The target was 6,7-dimethyl-8-ribityllumazine synthase from Methanobrevibacter smithii.

Target sequence: MAKYNIGAVVAEFNYDITQMMLGLAKEEAKSRDCEITQVVTVPGVFDMALAIKKLLEKDEIDAVITLGAVIEGATDHDQIVAQHASRKIADLSLEYEKPVALGISGPGMTRLDAHKRVDYGKRAVEAAIKMCDRLNEI

Starting nanobody, numbered sequentially along its chain: QVQLVESGGGLVQAGGSLRLSCAASGFTSSILAMAWFRRAPGKEREFVAAINWRVGRTFYTDSVKGRFTISRDHAKNTVSLQMNSLRPEDTAVYYCATLDRRTSDLYWGQGTRVTVSA

Predicted complex (target, then binder):
């Protein structure tokens, strides 16, 4: 039985990269006696908040990670959109009292730079599990 | 289910080259991508390079860009990693991996050792 059950919300953008991130996330969860038990694929960053909410509503889900939501900061509007999405996700984490680890890069990241993010899957799981542990110690 | 066998590792001096090869056998019809990872002594396993199996799109970690080239051969079900301008920090056990299209699981080879001496 897994120590923590993790939900993953995965962006469709750069599918081959995001699927590699998911593969690494699964490996990291297993190495820590945890499991990614549900995966939801979404079109883009705005769609993540709803999927996260639905996963957080499930009693069996202890934490949620997000993978591959790359926000290209080509304009000021893209940066404002990224900030609002991140705030909404943080609000959901507080509302449901469950960690949500963001596997998204900040504004200004180009499409070429997105290929550097393969290891974010591992890091998102690591962060989510650590926060679950910390919350259980309070 | 899929079986991966790496070869081509060895001892090489800094500035030298090696070519790693990884042959896939067994149930290979669901391969989405093949990749190379490495683990240096005392460190975590890290991503090196990957190639989308069908279309050939490649990805590299920053530290190897311009020095390493990943390629695939569909007829032999192999992925290769050409490693040029090797540095002592490239010393590691290199692992081949497949990414399964259906499950997003990674399957790993046993690894091949690369040692780069100063």
């Amino acid at each position: 039985m897994a120590k923590y059950n993790i939900g993953a919300v995965v962006a469709e953008f750069n599918y081959d990269i995001t699927q590699m991130m998911l593969g690494l996330a699964k490996e990291e969860a297993k190495s820590r006696d945890c499991e990614i038990t549900q995966v939801v694929t979404v079109p883009g960053v705005f769609d993540m908040a709803l999927a996260i909410k639905k996963l957080l509503e499930k009693d069996e889900i202890d934490a949620v990670i997000t993978l591959g939501a790359v926000i290209e900061g080509a304009t000021d509007h893209d940066q404002i959109v990224a900030q609002h999405a991140s705030r909404k996700i943080a609000d959901l984490s507080l509302e449901y009292e469950k960690p949500v680890a963001l596997g998204i890069s900040g504004p200004g990241m180009t499409r070429l730079d997105a290929h550097k993010r393969v290891d974010y899957g591992k890091r998102a799981v690591e962060a989510a599990i650590k926060m679950c542990d910390r919350l259980n110690e309070i | 289910q899929v079986q991966l066998v790496e070869s081509g590792g060895g001892l090489v001096q800094a500035g030298g080259s090696l070519r790693l090869s990884c042959a896939a056998s067994g149930f290979t019809s669901s391969i989405l991508a093949m990749a190379w990872f490495r683990r240096a002594p005392g460190k975590e396993r890290e991503f090196v390079a990957a190639i989308n199996w069908r279309v050939g799109r490649t990805f590299y970690t920053d530290s190897v860009k311009g020095r390493f080239t990943i390629s695939r051969d569909h007829a032999k079900n192999t992925v290769s990693l050409q490693m040029n301008s090797l540095r002592p920090e490239d010393t590691a056990v290199y692992y081949c991996a497949t990414l399964d299209r259906r499950t997003s699981d990674l399957y790993w080879g046993q690894g091949t050792r690369v040692t780069v001496s100063a």

All structures and binding effects described here were computed, and experiments would be needed to confirm them.

The binder was first modified through Arg54Asn, and its predicted affinity held about steady. Neither the long, cationic arginine nor the short, neutral asparagine made lasting contact with the target from this CDR2 position, which probably explained the indifference. The starting sequence remained the working design.

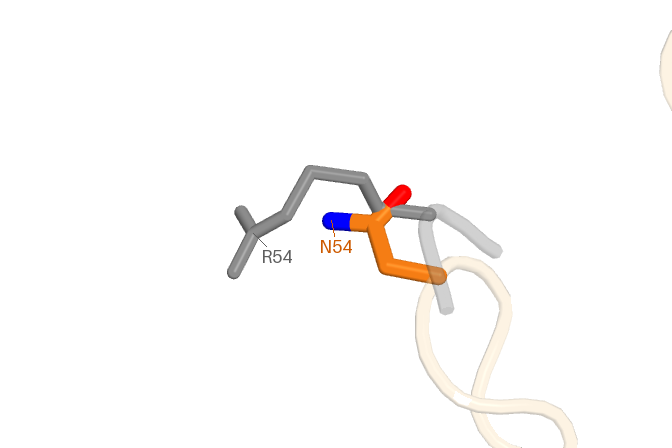
Arg54Asn, with the old side chain gray and the new one orange; target residues, blue in close-ups, are too distant to appear here. The close-ups each come from a single predicted structure, whose polar contacts are dashed; only those that persist from model to model count as bonds in the text.

After Leu99Gln, the binder was predicted to hold the target more tightly than the working design did. The CDR3 leucine had rested against target Gln19 and Met20, whereas glutamine formed a hydrogen bond to the backbone of Gln19. A slender side chain with a polar tip apparently suited this stretch of helix better than a branched hydrocarbon. New framework contacts may also have helped, as binder Glu46 met target His115 and binder Phe47 met target Ala114 and His115. The mutant became the working design.

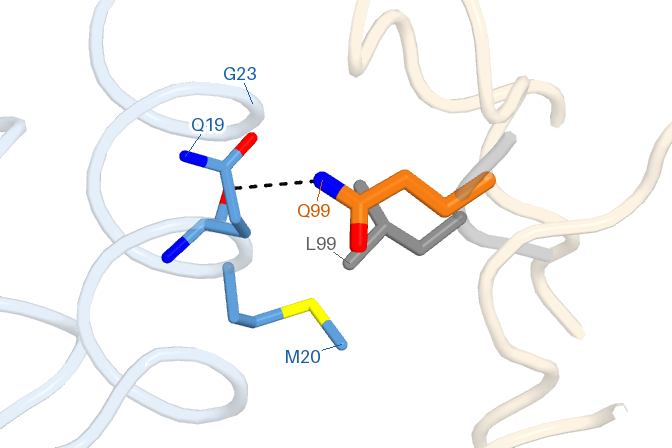
Leu99Gln beside target Gln19, Met20 and Gly23.

With Arg57Ile in place, binding was expected to stay much the same. The CDR2 arginine had formed a salt bridge with target Asp16, which isoleucine only grazed. Binder Asn52 settled against that aspartate and binder Thr61 gained a hydrogen bond to target His115, so the bridge was perhaps compensated for, or worth little to begin with. Arg57 was retained.

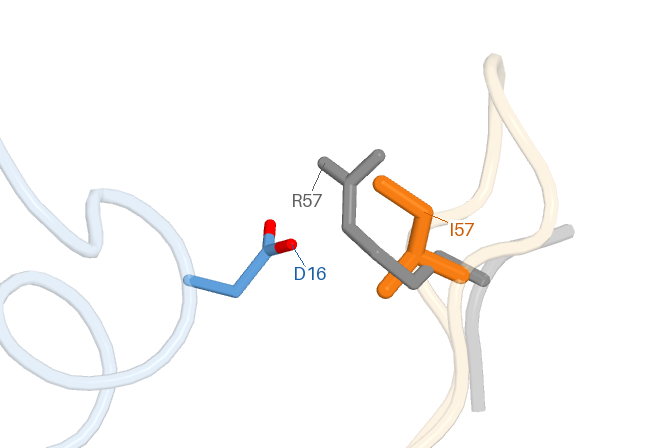
Arg57Ile beside target Asp16.

The Thr103Ser variant showed far poorer predicted binding. In CDR3, threonine had been linked to target Lys26 by a backbone hydrogen bond, but serine made no stable contact, and the framework's packing against target Ala114 and His115 was lost as well. Serine keeps the hydroxyl and lacks only a methyl group, which suggested that the branching of threonine helped hold the loop in its binding conformation. The mutation was discarded.

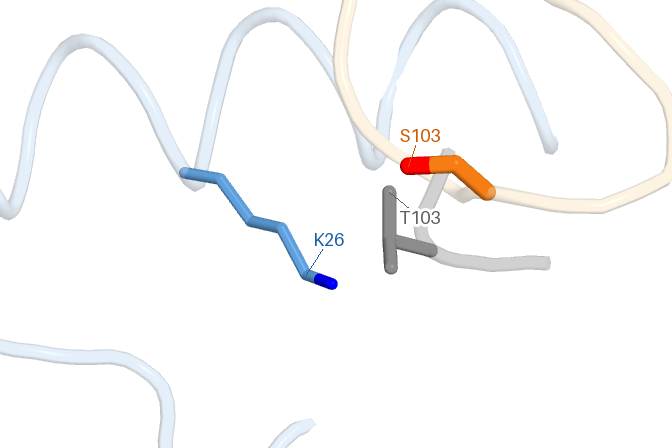
Thr103Ser beside target Lys26.

The Phe59Asn form of the binder gripped the target about as tightly as the working design in the calculations. The CDR2 aromatic ring had lain against target Asp16 and Ile17, and the smaller amide merely brushed them. Elsewhere, gains and losses seemed to balance: binder Asp105 acquired a salt bridge to target Lys30, for example, while binder Glu44 lost its bridge to target Lys122. The working design was left unchanged.

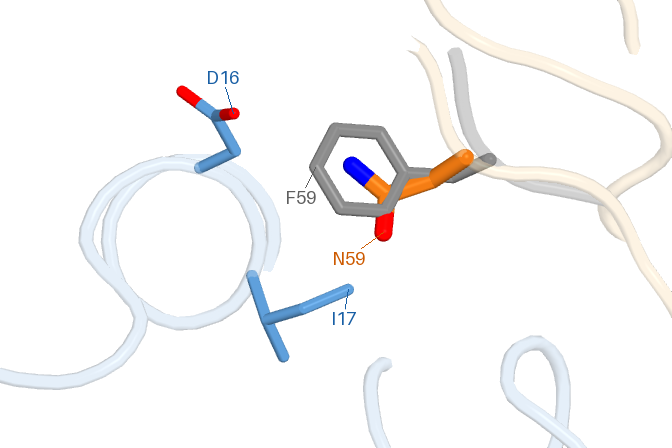
Phe59Asn beside target Asp16 and Ile17.

The Ser104Thr variant lost predicted affinity. Both residues touched target Leu22 from CDR3, but serine hydrogen-bonded to target Gln19 and threonine to target Lys26 instead. Binder Leu32 also lost contact with that glutamine. The added methyl may have turned the hydroxyl away from its better partner, and the replacement bond evidently did not make up the difference. Ser104 was kept.

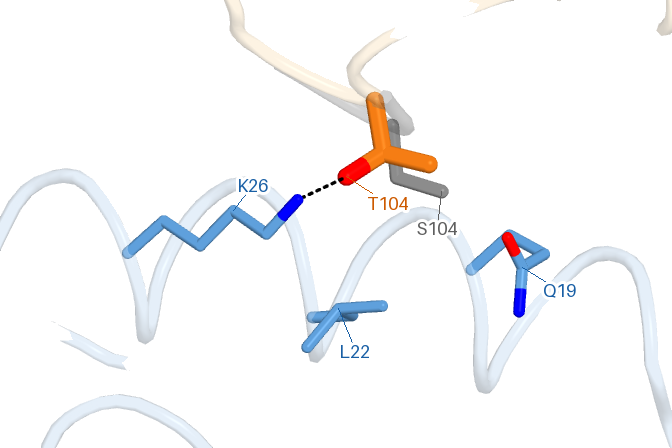
Ser104Thr beside target Gln19, Leu22 and Lys26.

When the binder was modified through Leu106Thr, its computed affinity fell steeply. This CDR3 leucine had covered target Met20, Gly23 and Leu24, a nonpolar patch of helix where glycine leaves room for an incoming side chain. The mutant could not be placed reliably on the target, so its contacts were unknown. Threonine was presumably too short and too polar to cover the patch, and the mutation was dropped.

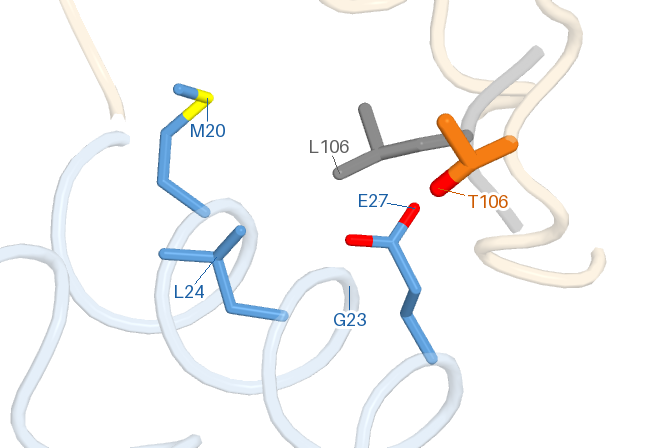
Leu106Thr with target Met20, Gly23, Leu24 and Glu27.

After Asp105Arg, the modelled binder held on far more loosely than the working design. The CDR3 aspartate had formed a salt bridge with target Lys26, and with arginine no dependable binding arrangement emerged. Reversing the charge would remove that attraction and bring a cation close to target Lys26 and Lys30, a likely source of repulsion. Asp105 stayed.

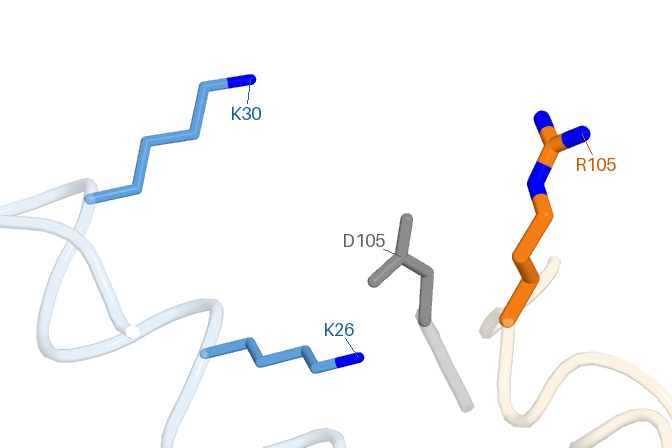
Asp105Arg with target Lys26 and Lys30.

With Leu106Ile in place, the binder was expected to bind less well. Isoleucine preserved the CDR3 contacts with target Gly23 and Leu24 but no longer reached Met20, and the salt bridge from binder Glu44 to target Lys122 disappeared. The two isomers are similarly hydrophobic, but isoleucine branches nearer the backbone. Together with the larger penalty for threonine, this implied that the site rewarded both nonpolar bulk and the particular shape of leucine, which was retained.

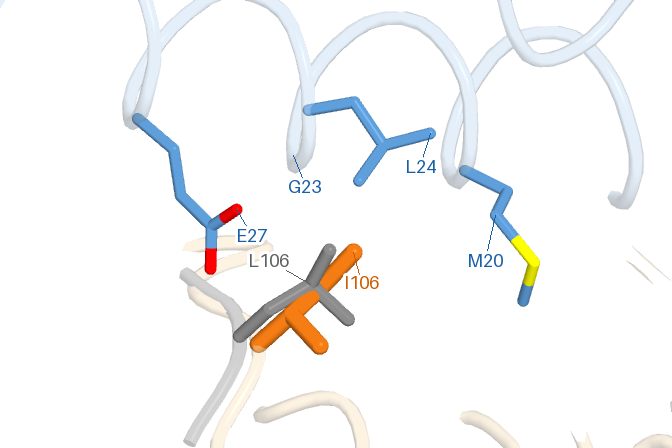
Leu106Ile beside target Met20, Gly23, Leu24 and Glu27.

The Asn52Lys variant showed much poorer computed binding. Asparagine in CDR2 had hydrogen-bonded to target Asp16, and lysine lay against the same residue and formed a salt bridge with it. That local exchange did not explain the loss. Farther away, however, binder Arg45 lost its salt bridge to target Glu27, and framework contacts with target Ala114 and His115 lapsed, although others formed around target Met20. Accommodating the longer side chain may have disturbed the wider interface by more than the new ion pair repaid. Asn52 was kept.

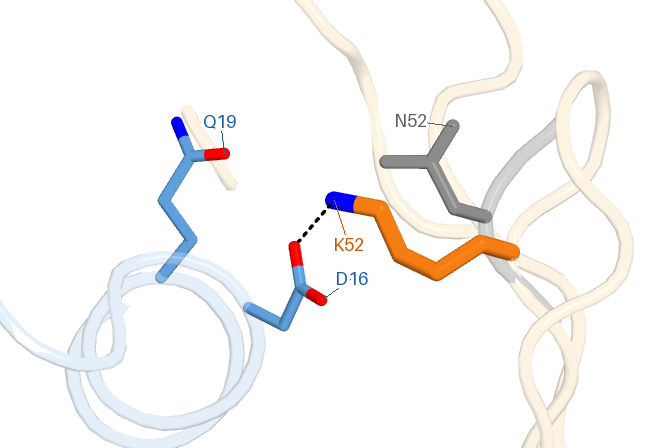
Asn52Lys beside target Asp16 and Gln19.

The Gln99Trp form was predicted to grip the target less tightly. In place of glutamine's hydrogen bond to the backbone of target Gln19, tryptophan bonded to the backbone of target Met20 and pressed against Met20 and Leu24. The binder shifted on the target, and its Arg45 parted from target Glu27. The bulky indole probably could not fit at this CDR3 position without displacing its surroundings, so a backbone hydrogen bond alone seemed insufficient. Gln99 remained in the working design.

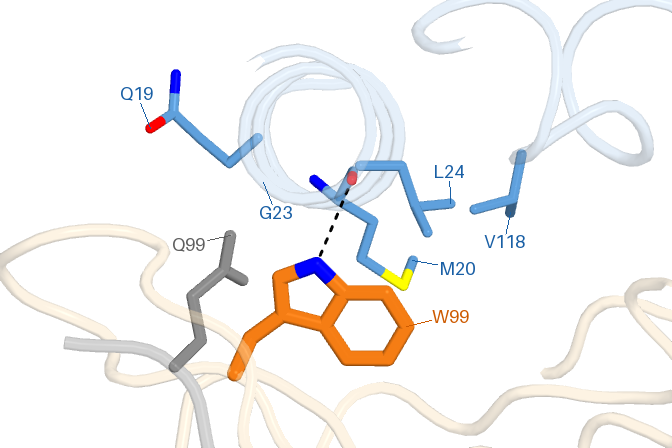
Gln99Trp beside target Gln19, Met20, Gly23, Leu24 and Val118.

The Val55Glu variant gained a little predicted affinity. Neither residue made persistent contact with the target from this CDR2 position, and the contacts offered no explanation for the gain. A carboxylate is generally better suited to solvent than valine is, but any such contribution here was conjectural. The mutation joined Leu99Gln in the working design.

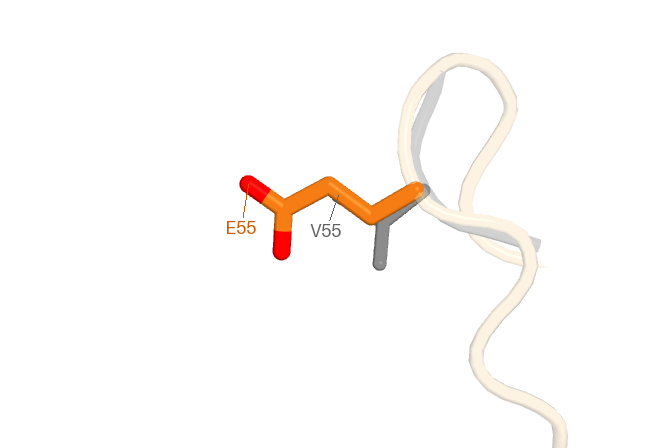
Val55Glu, with no target residue near enough to be drawn.

The binder, now carrying Glu55, was modified again through Phe59Asn, and its predicted affinity rose slightly. Phenylalanine had contacted target Asp16 and Ile17, whereas asparagine rested on Ile17 alone. Reduced contact did not obviously account for an improvement, and since the same CDR2 mutation had earlier been neutral, the benefit appeared marginal or dependent on the surrounding sequence. It was carried forward.

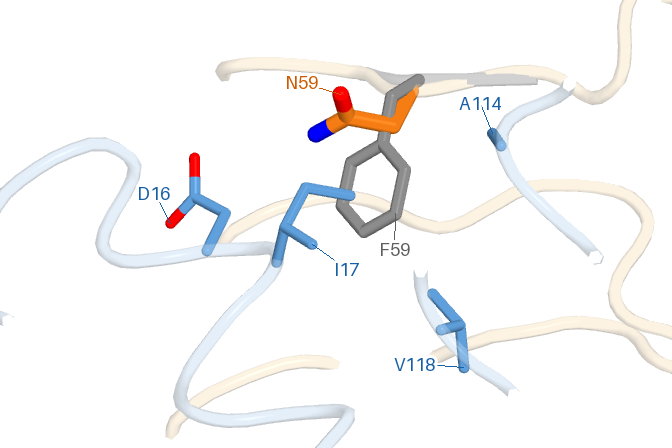
Phe59Asn beside target Asp16, Ile17, Ala114 and Val118.

With Ala50Val in place, modelled binding was essentially unchanged. Alanine in CDR2 had scarcely reached target Met20, while the larger valine packed against it, and binder Leu106 picked up a contact with target Glu27. There was apparently room for a larger nonpolar group, but filling it brought no clear advantage. The mutation was not adopted.

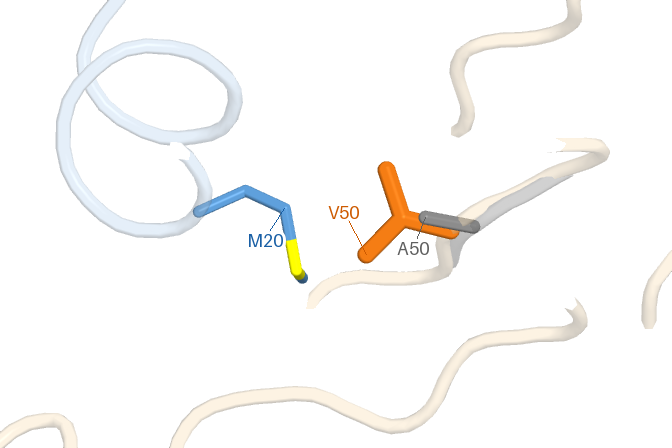
Ala50Val beside target Met20.

The best design overall was Val55Glu + Phe59Asn + Leu99Gln. It was predicted to bind far better than the starting nanobody, and its interface was modelled with confidence. Leu99Gln had supplied the clearest step, and the other two mutations a slight one each.

Final sequence: QVQLVESGGGLVQAGGSLRLSCAASGFTSSILAMAWFRRAPGKEREFVAAINWREGRTNYTDSVKGRFTISRDHAKNTVSLQMNSLRPEDTAVYYCATQDRRTSDLYWGQGTRVTVSA

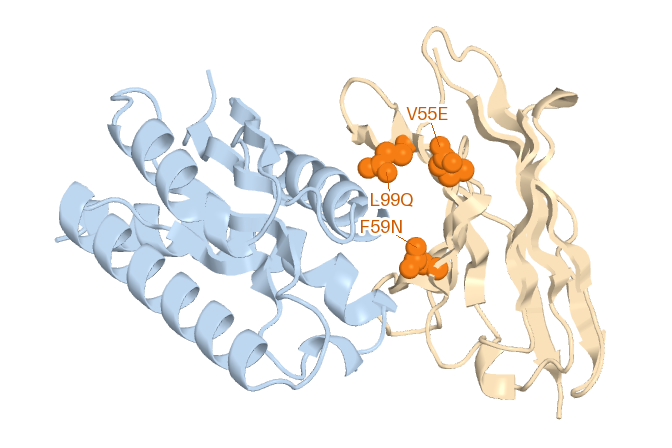
The final complex, with the target pale blue, the binder pale orange and the side chains that differ from the start shown as orange spheres.

Taken together, the predictions favored a binder whose CDR3 closely matched the target helix from Gln19 to Glu27. On the binder, this meant leucine at 106 to cover target Met20, Gly23 and Leu24, and a negative charge at 105 to pair with target Lys26. It also meant threonine at 103 to support the backbone hydrogen bond with that lysine, serine at 104 to bond with target Gln19, and glutamine at 99 to reach the backbone of the same residue. In CDR2, a short, neutral amide at 52 was preferred opposite target Asp16.

The framework completed the modelled interface, although its residues were not tested by mutation. Binder Phe37 and Trp108 lay against target Leu24, binder Arg45 and Glu44 paired with target Glu27 and Lys122 respectively, and binder Glu46, Phe47, Thr61 and Asp62 met the target segment from Asp113 to Val118. Binder positions 50, 54 and 57 tolerated the replacements tried, while glutamate at 55 and asparagine at 59 were at most mild preferences.

The predictions disfavored a positive charge at binder position 105, lysine at 52, a bulky ring at 99, and a shorter or differently branched side chain at 106. They also argued against treating serine and threonine as interchangeable at 103 and 104, where removing or adding a single methyl group was enough to weaken computed binding.